# Designing an antibody Fv against a UrcA family protein

The target was a UrcA family protein from Pseudomonadota, possibly a single domain of it.

Target sequence: MTRALLFAALLATAVLPGTARAAEEADDTKRAETIQGLVRIVGAQAGIVLYCRKLYTIDDTVSEGLSRTVRRALDAALGRPRARNAIAEEGRRVAGEIAAVGAEQWCADQRDILNTDGVRVFID

Starting Fv, numbered sequentially along each chain: VH: QVQLVQSGAEVKKPGASVKVSCKAFGYLYLLWYIHWVRQAPGQGLEWVGWIYLLDGATNYAQKFQGRVTMTRDTSISTAYMELSRLRSDDTAVYYCARFLSFINYLNIWGQGTMVTVSS VL: DIQMTQSPSSVSASVGDRVTIACRASESIGNDLNWYQQRPGKAPQLLIYAANSLESGVPSRFSGSGSGTDFTLTINSLQPEDFATYYCQQLYSSPLTFGGGTKLEIK

In silico complex, binder last:
Amino acid sequence: MTRALLFAALLATAVLPGTARAAEEADDTKRAETIQGLVRIVGAQAGIVLYCRKLYTIDDTVSEGLSRTVRRALDAALGRPRARNAIAEEGRRVAGEIAAVGAEQWCADQRDILNTDGVRVFID
Amino acid sequence: QVQLVQSGAEVKKPGASVKVSCKAFGYLYLLWYIHWVRQAPGQGLEWVGWIYLLDGATNYAQKFQGRVTMTRDTSISTAYMELSRLRSDDTAVYYCARFLSFINYLNIWGQGTMVTVSS
Amino acid sequence: DIQMTQSPSSVSASVGDRVTIACRASESIGNDLNWYQQRPGKAPQLLIYAANSLESGVPSRFSGSGSGTDFTLTINSLQPEDFATYYCQQLYSSPLTFGGGTKLEIK
């Protein structure tokens, strides 16, 4: 009984700090997922600009506008050095993905994604 | 695939509030502005305001200031519009529509939500 | 607020006709002007953005023109599916006001 009361007190204490910590962890997870999504968007745009011009006509105004919008958001969320590092890391991942899948298929997939989204980076 | 799906029709009494939801399905949804536009029966389109899904920033038409609140939950890609102190001339179909700042147009619309305010 | 005045408020026309719809802004809005088509019971659909640019999938019989304060939507060789209500909208400054609409009816 004495040990059970000590565990109950620890559980009550853990519930209060644990509840606040759980809410903070959920917020951190959501923020991390948002940042990862933004990084992948910028990385995909870089891949499109570097590897898809031979296959498709690219609207540079739309592509640059999208990239700039996302880079601004990443700079605000991470600070510029960490945003630059995250983008560079994703650029390497995308380059590896393109090497593995082939530019024809990879660019066609990106075209489908963006055109389905109604964002005309690919004009044709 | 890209679409905005709105909550169902509402019937409200004067003085009540209504909260309409708008779920976004799209690759770039975090970058979307969600505009709210209403249309009273037999009438034209009226802009209510917008919310930016990334940061929750809002802009409301002056006519609705103090009665409208726009919010979002990015974890479920959903925007909300709440209109309070309803009156009969708030009876309308309420649309949400996607805007992307780097394209400068509204090209994807929800199906509309009928809100009827009657005593 | 920028007022958007559409004319005419309604027009009767036949399949194959050419129809012109006007939209006038109370102050200059550059080319920040969209045109929408709305069929009965449906959400509006974008036709023209930036005054004269056709949205993807919109037939070439639709065209937009103008800048500043005076804008025109032209529909060449009307088809049965074109009988709807048309709205202009300025996107220059908040509130992002619409024109009053033009109902295009079959004669």

All structures and binding effects were model predictions, and experiments might show something different.

## 1. Heavy Y52N + Y105F

The heavy Y52N + Y105F candidate was predicted to bind far worse than the starting design, which remained the baseline. Heavy Y52 in CDR-H2 had only grazed target T69, and heavy Y105 in CDR-H3 had made no stable contact. The candidate could not be placed reliably on the target, and neither change could be singled out.

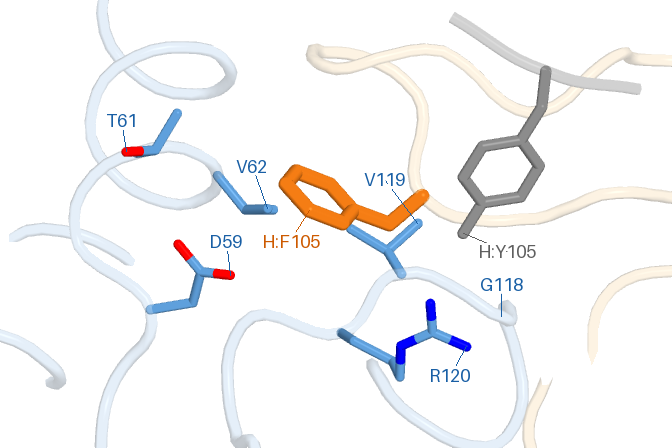
Heavy Y105F is overlaid on the earlier pose, with the old side chain gray, the new one orange and target residues, including V62, V119 and R120, blue. Throughout, dashed lines are the polar contacts of just the one model drawn; some don't hold up in repeat predictions, and the text doesn't count them.

## 2. Heavy W32A + I103L

Once heavy W32A + I103L was made, the modelled interaction was strengthened, and this candidate became the baseline. Heavy W32 in CDR-H1 had brushed target D117, whereas alanine made no lasting contact. In CDR-H3, heavy I103 had rested on target V119, and leucine lay against V62.

Elsewhere, heavy V2 gained a backbone-to-backbone hydrogen bond with target T116, heavy L54 settled on target L38, and heavy S75 left target K30. Removing the bulky indole may have let the loops seat better, but the two changes were not separated.

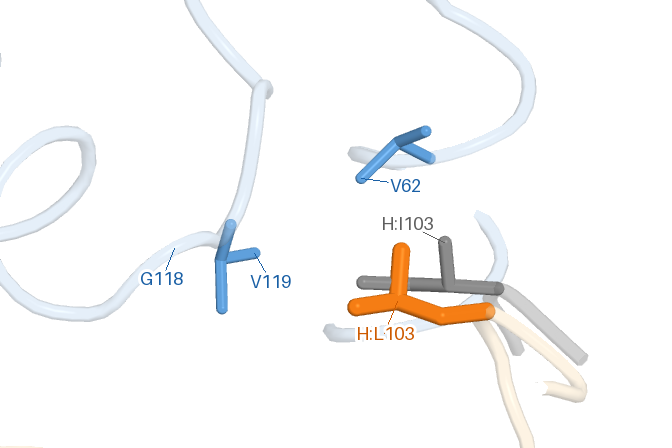
Heavy I103L is shown with target V62, G118 and V119.

## 3. Heavy S101P + light E55Q

The predicted affinity of the heavy S101P + light E55Q candidate decreased, so the baseline stood. Proline lost the faint contact that heavy S101 in CDR-H3 had made with target T69. Light position 55 in CDR-L2 had no persistent contact in either form. A contact gained between heavy Y27 and target L114 did not compensate.

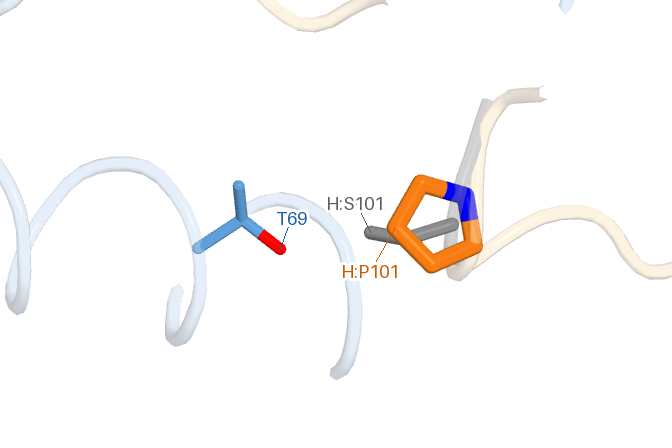
Heavy S101P is shown with target T69.

## 4. Heavy R98W + light S56W

For heavy R98W + light S56W, computed binding was far worse, and both changes were dropped. Heavy R98 in CDR-H3 had held target D117 through a salt bridge and a hydrogen bond to its backbone, while light S56 had only skimmed target R120. No dependable pose emerged. Tryptophan cannot supply arginine's positive charge, which made the heavy change the likelier cause, although it was not isolated.

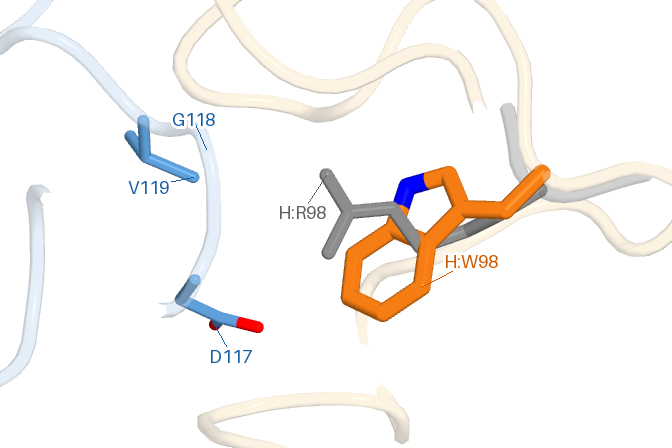
Heavy R98W is overlaid on the earlier pose beside target D117, G118 and V119.

## 5. Light L91S

Light L91S strengthened the predicted interaction and was carried into the baseline. Neither leucine nor serine at this CDR-L3 position engaged the target steadily, but heavy Y27 gained packing against target L114 and D117. The smaller, polar residue may have acted indirectly, by altering how the neighboring heavy loops sat.

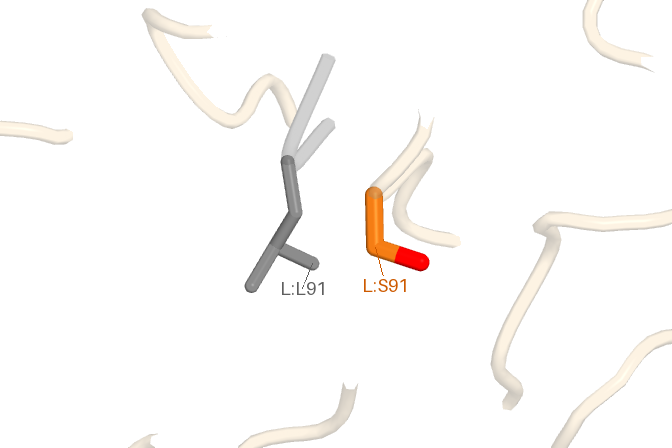
Light L91S is shown with no target residue close enough to draw.

## 6. Heavy L54K

The heavy L54K candidate's predicted affinity fell sharply, and leucine was kept. Heavy L54 in CDR-H2 had lain against target L38, and the lysine variant had no trustworthy pose. A charged group was probably a poor match for this hydrophobic spot on a target helix.

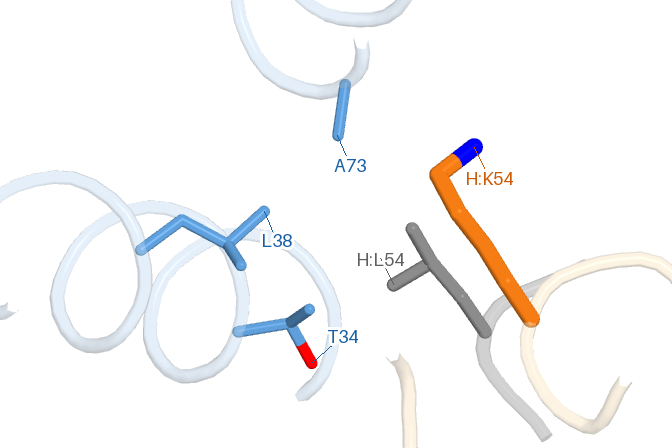
Heavy L54K is shown with target T34, L38 and A73.

## 7. Heavy A57E + N104P

With heavy A57E + N104P, the Fv was expected to bind far worse, so neither change was kept. Heavy A57 in CDR-H2 and heavy N104 in CDR-H3 had both lacked stable target contacts, and the candidate's placement was uncertain. Contacts did not explain the loss.

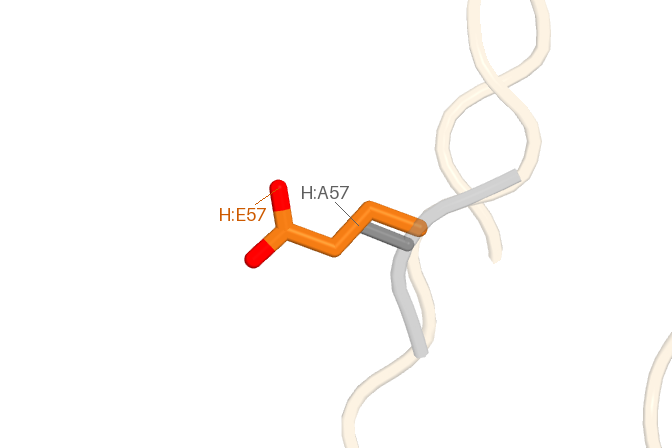
Heavy A57E is overlaid on the earlier pose, with no target residue in drawing range.

## 8. Heavy N107I

Once heavy N107I was made, the modelled interaction was severely undermined, and the baseline stood. Heavy N107 in CDR-H3 had formed a hydrogen bond to the backbone of G118 in a target loop. Isoleucine's side chain cannot make that bond, a plausible cause of the loss, though there was no reliable pose to check.

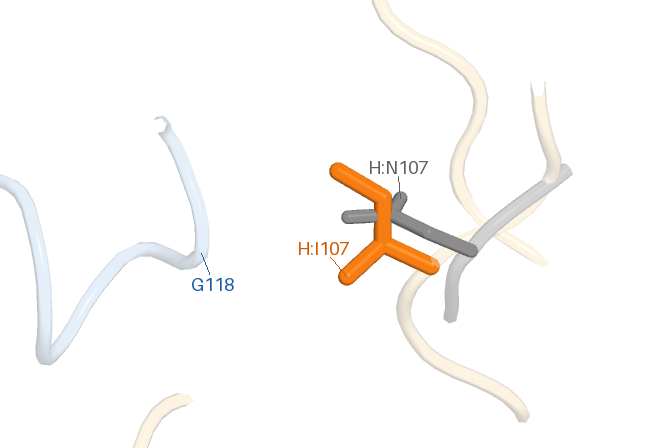
Heavy N107I is shown with target G118.

## 9. Heavy Y27W + L103V

Computed affinity decreased greatly for heavy Y27W + L103V, and the pair was discarded. In CDR-H1, tryptophan kept the tyrosine's packing against target I41, I113, L114 and D117, but the backbone hydrogen bond to D117 disappeared. The shorter heavy V103 still reached target V62 but lost V119, which leucine also covered in the baseline.

Heavy L28 also came off target L66, and heavy F102 off target V62, while light Y49 gained a hydrogen bond to target R120. The hydrophobic fit seemed to have loosened, through either change or both.

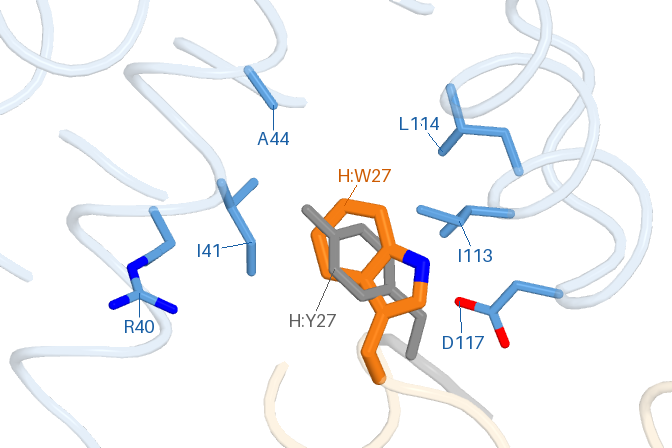
Heavy Y27W is shown among target residues including I41, I113, L114 and D117.

## 10. Heavy S101P

For heavy S101P alone, predicted binding was worse, so serine stayed. The glancing contact with target T69 vanished again, and neighboring heavy F102 lost its packing on target V62. Proline restricts the backbone and may have shifted CDR-H3. This change could therefore have accounted for the decline in candidate 3.

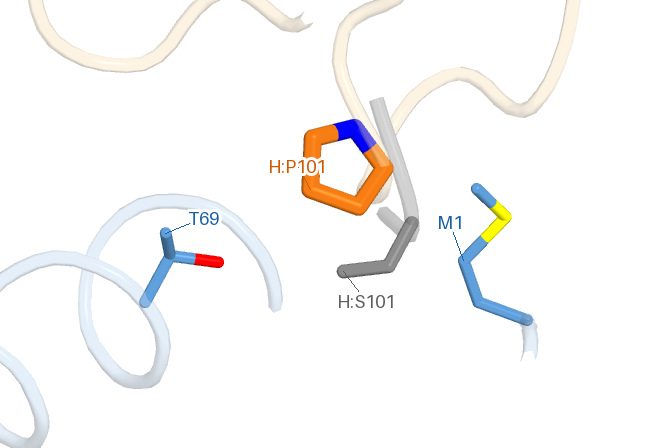
Heavy S101P is shown with target M1 and T69.

## 11. Light D32Y

After light D32Y, the modelled interaction was preserved at about the baseline level, and the change was not adopted. Neither residue at this CDR-L1 position held a target contact, which probably explained why an aromatic ring could replace a charge.

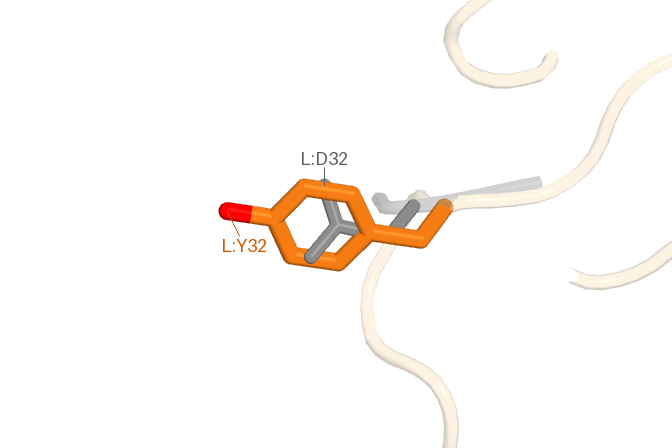
Light D32Y is shown with no target residue near enough to appear.

## 12. Heavy N104P

The heavy N104P candidate's predicted affinity dropped steeply, leaving the baseline in place. Neither residue touched the target consistently, but heavy Y27 lost its packing on target D117. Proline may have distorted CDR-H3 and disturbed the adjacent loop. This change could also have explained candidate 7, leaving the effect of heavy A57E unknown.

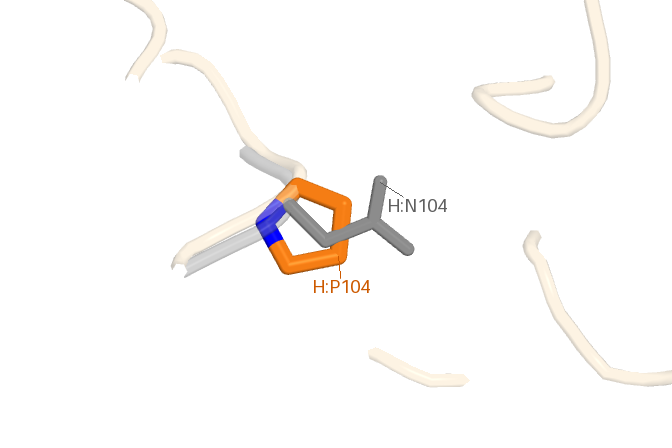
Heavy N104P is shown with no target residue in drawing range.

## 13. Heavy L54V + R98F

For heavy L54V + R98F, binding was computed to be far worse, and neither change was retained. The candidate could not be positioned with confidence. Valine may have been too short to reach target L38 as leucine had, and phenylalanine could reproduce neither of arginine's polar bonds to target D117. Their separate effects were unresolved.

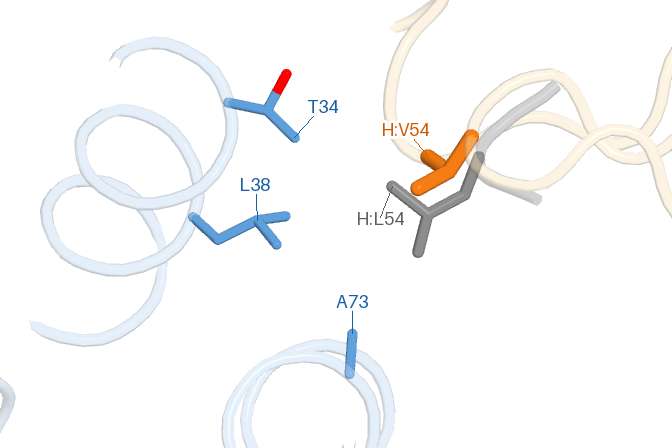
Heavy L54V is overlaid on the earlier pose near target T34, L38 and A73.

## 14. Heavy S101N + L103Y

Once heavy S101N + L103Y was made, the predicted interaction was greatly weakened, and the baseline held. Heavy S101 had grazed target T69, and heavy L103 had sat against target V62 and V119. The larger replacements may have crowded this part of CDR-H3, but there was no credible pose to confirm it, and neither was tried alone.

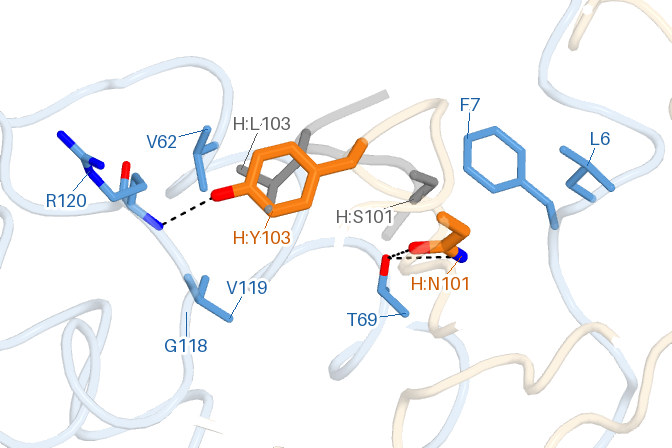
Heavy S101N + L103Y is shown with target residues including V62, T69 and V119.

## 15. Heavy A32W + Y105W

The expected affinity of heavy A32W + Y105W decreased sharply, so the pair was set aside. The restored heavy W32 brushed target D117 again, heavy position 105 remained without a firm contact, and heavy T74 gained a hydrogen bond to target K30.

Heavy R98 lost its salt bridge to target D117. The starting design had also carried heavy W32 and lacked that bridge, suggesting interference from the indole, although heavy Y105W could have contributed.

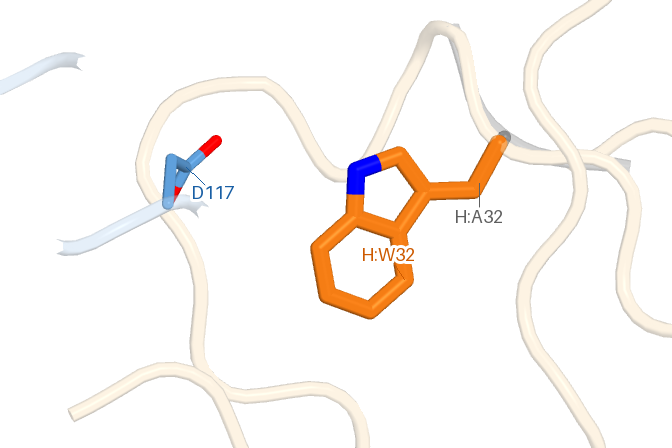
Heavy A32W is shown with target D117.

## 16. Heavy D55T

The heavy D55T candidate was predicted to bind about as well as the baseline, which stayed unchanged. Although next to heavy L54 in CDR-H2, neither aspartate nor threonine made a sustained target contact, so the charge appeared dispensable.

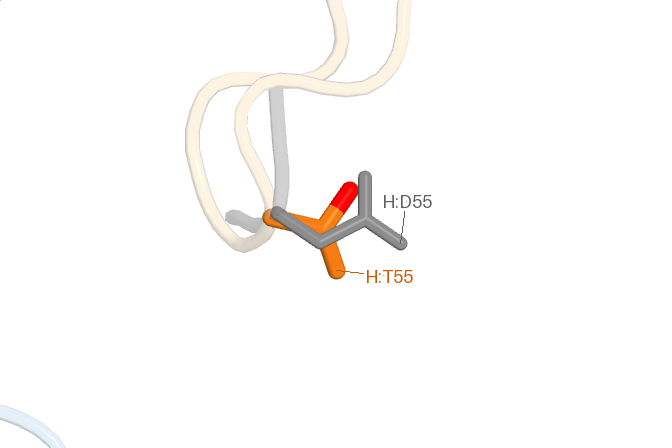
Heavy D55T is shown with no target residue close enough to include.

## Final design

The best design was candidate 5, carrying heavy W32A + I103L and light L91S. It was predicted to bind far better than the start, with moderate confidence in the modelled interface.

Final sequences: VH: QVQLVQSGAEVKKPGASVKVSCKAFGYLYLLAYIHWVRQAPGQGLEWVGWIYLLDGATNYAQKFQGRVTMTRDTSISTAYMELSRLRSDDTAVYYCARFLSFLNYLNIWGQGTMVTVSS VL: DIQMTQSPSSVSASVGDRVTIACRASESIGNDLNWYQQRPGKAPQLLIYAANSLESGVPSRFSGSGSGTDFTLTINSLQPEDFATYYCQQSYSSPLTFGGGTKLEIK

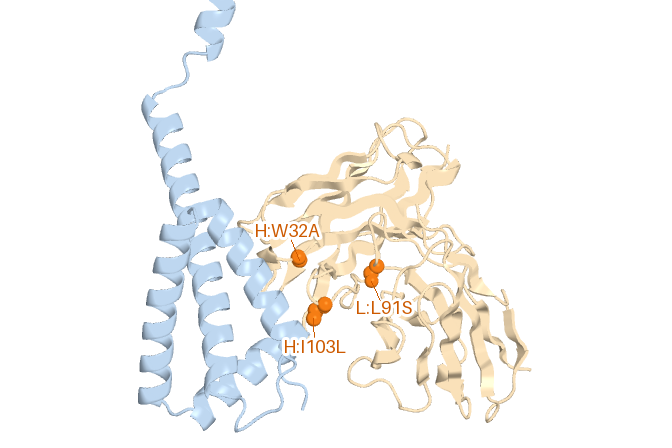
The final complex is shown with the target pale blue, the Fv pale orange and the side chains changed from the start as orange spheres.

## What the predictions favored

The predictions favored a largely hydrophobic interface carried by the heavy chain. In CDR-H1, heavy Y27 covered target I41, I113 and L114, heavy L28 met target I41, L66 and V119, and heavy L30 and L31 met target T34 and V70, respectively. Heavy L54 supplied a nonpolar partner for target L38, while heavy F102 and L103 together covered target V62, G65, L66 and V119.

Polar anchoring centered on target T116 to G118. The favored arrangement had arginine at heavy 98 for target D117, asparagine at heavy 107 for target G118, and backbone hydrogen bonds from heavy V2 and Y27. Small residues were preferred at light 91 and, less certainly, heavy 32, whereas light 32 and heavy 55 each tolerated the one change tried.

The predictions argued against proline at heavy 101 or 104, lysine at heavy 54 and isoleucine at heavy 107. On the weaker evidence of paired changes, they also disfavored aromatics at heavy 98, tryptophan at heavy 27, valine or tyrosine at heavy 103, and replacing heavy Y105.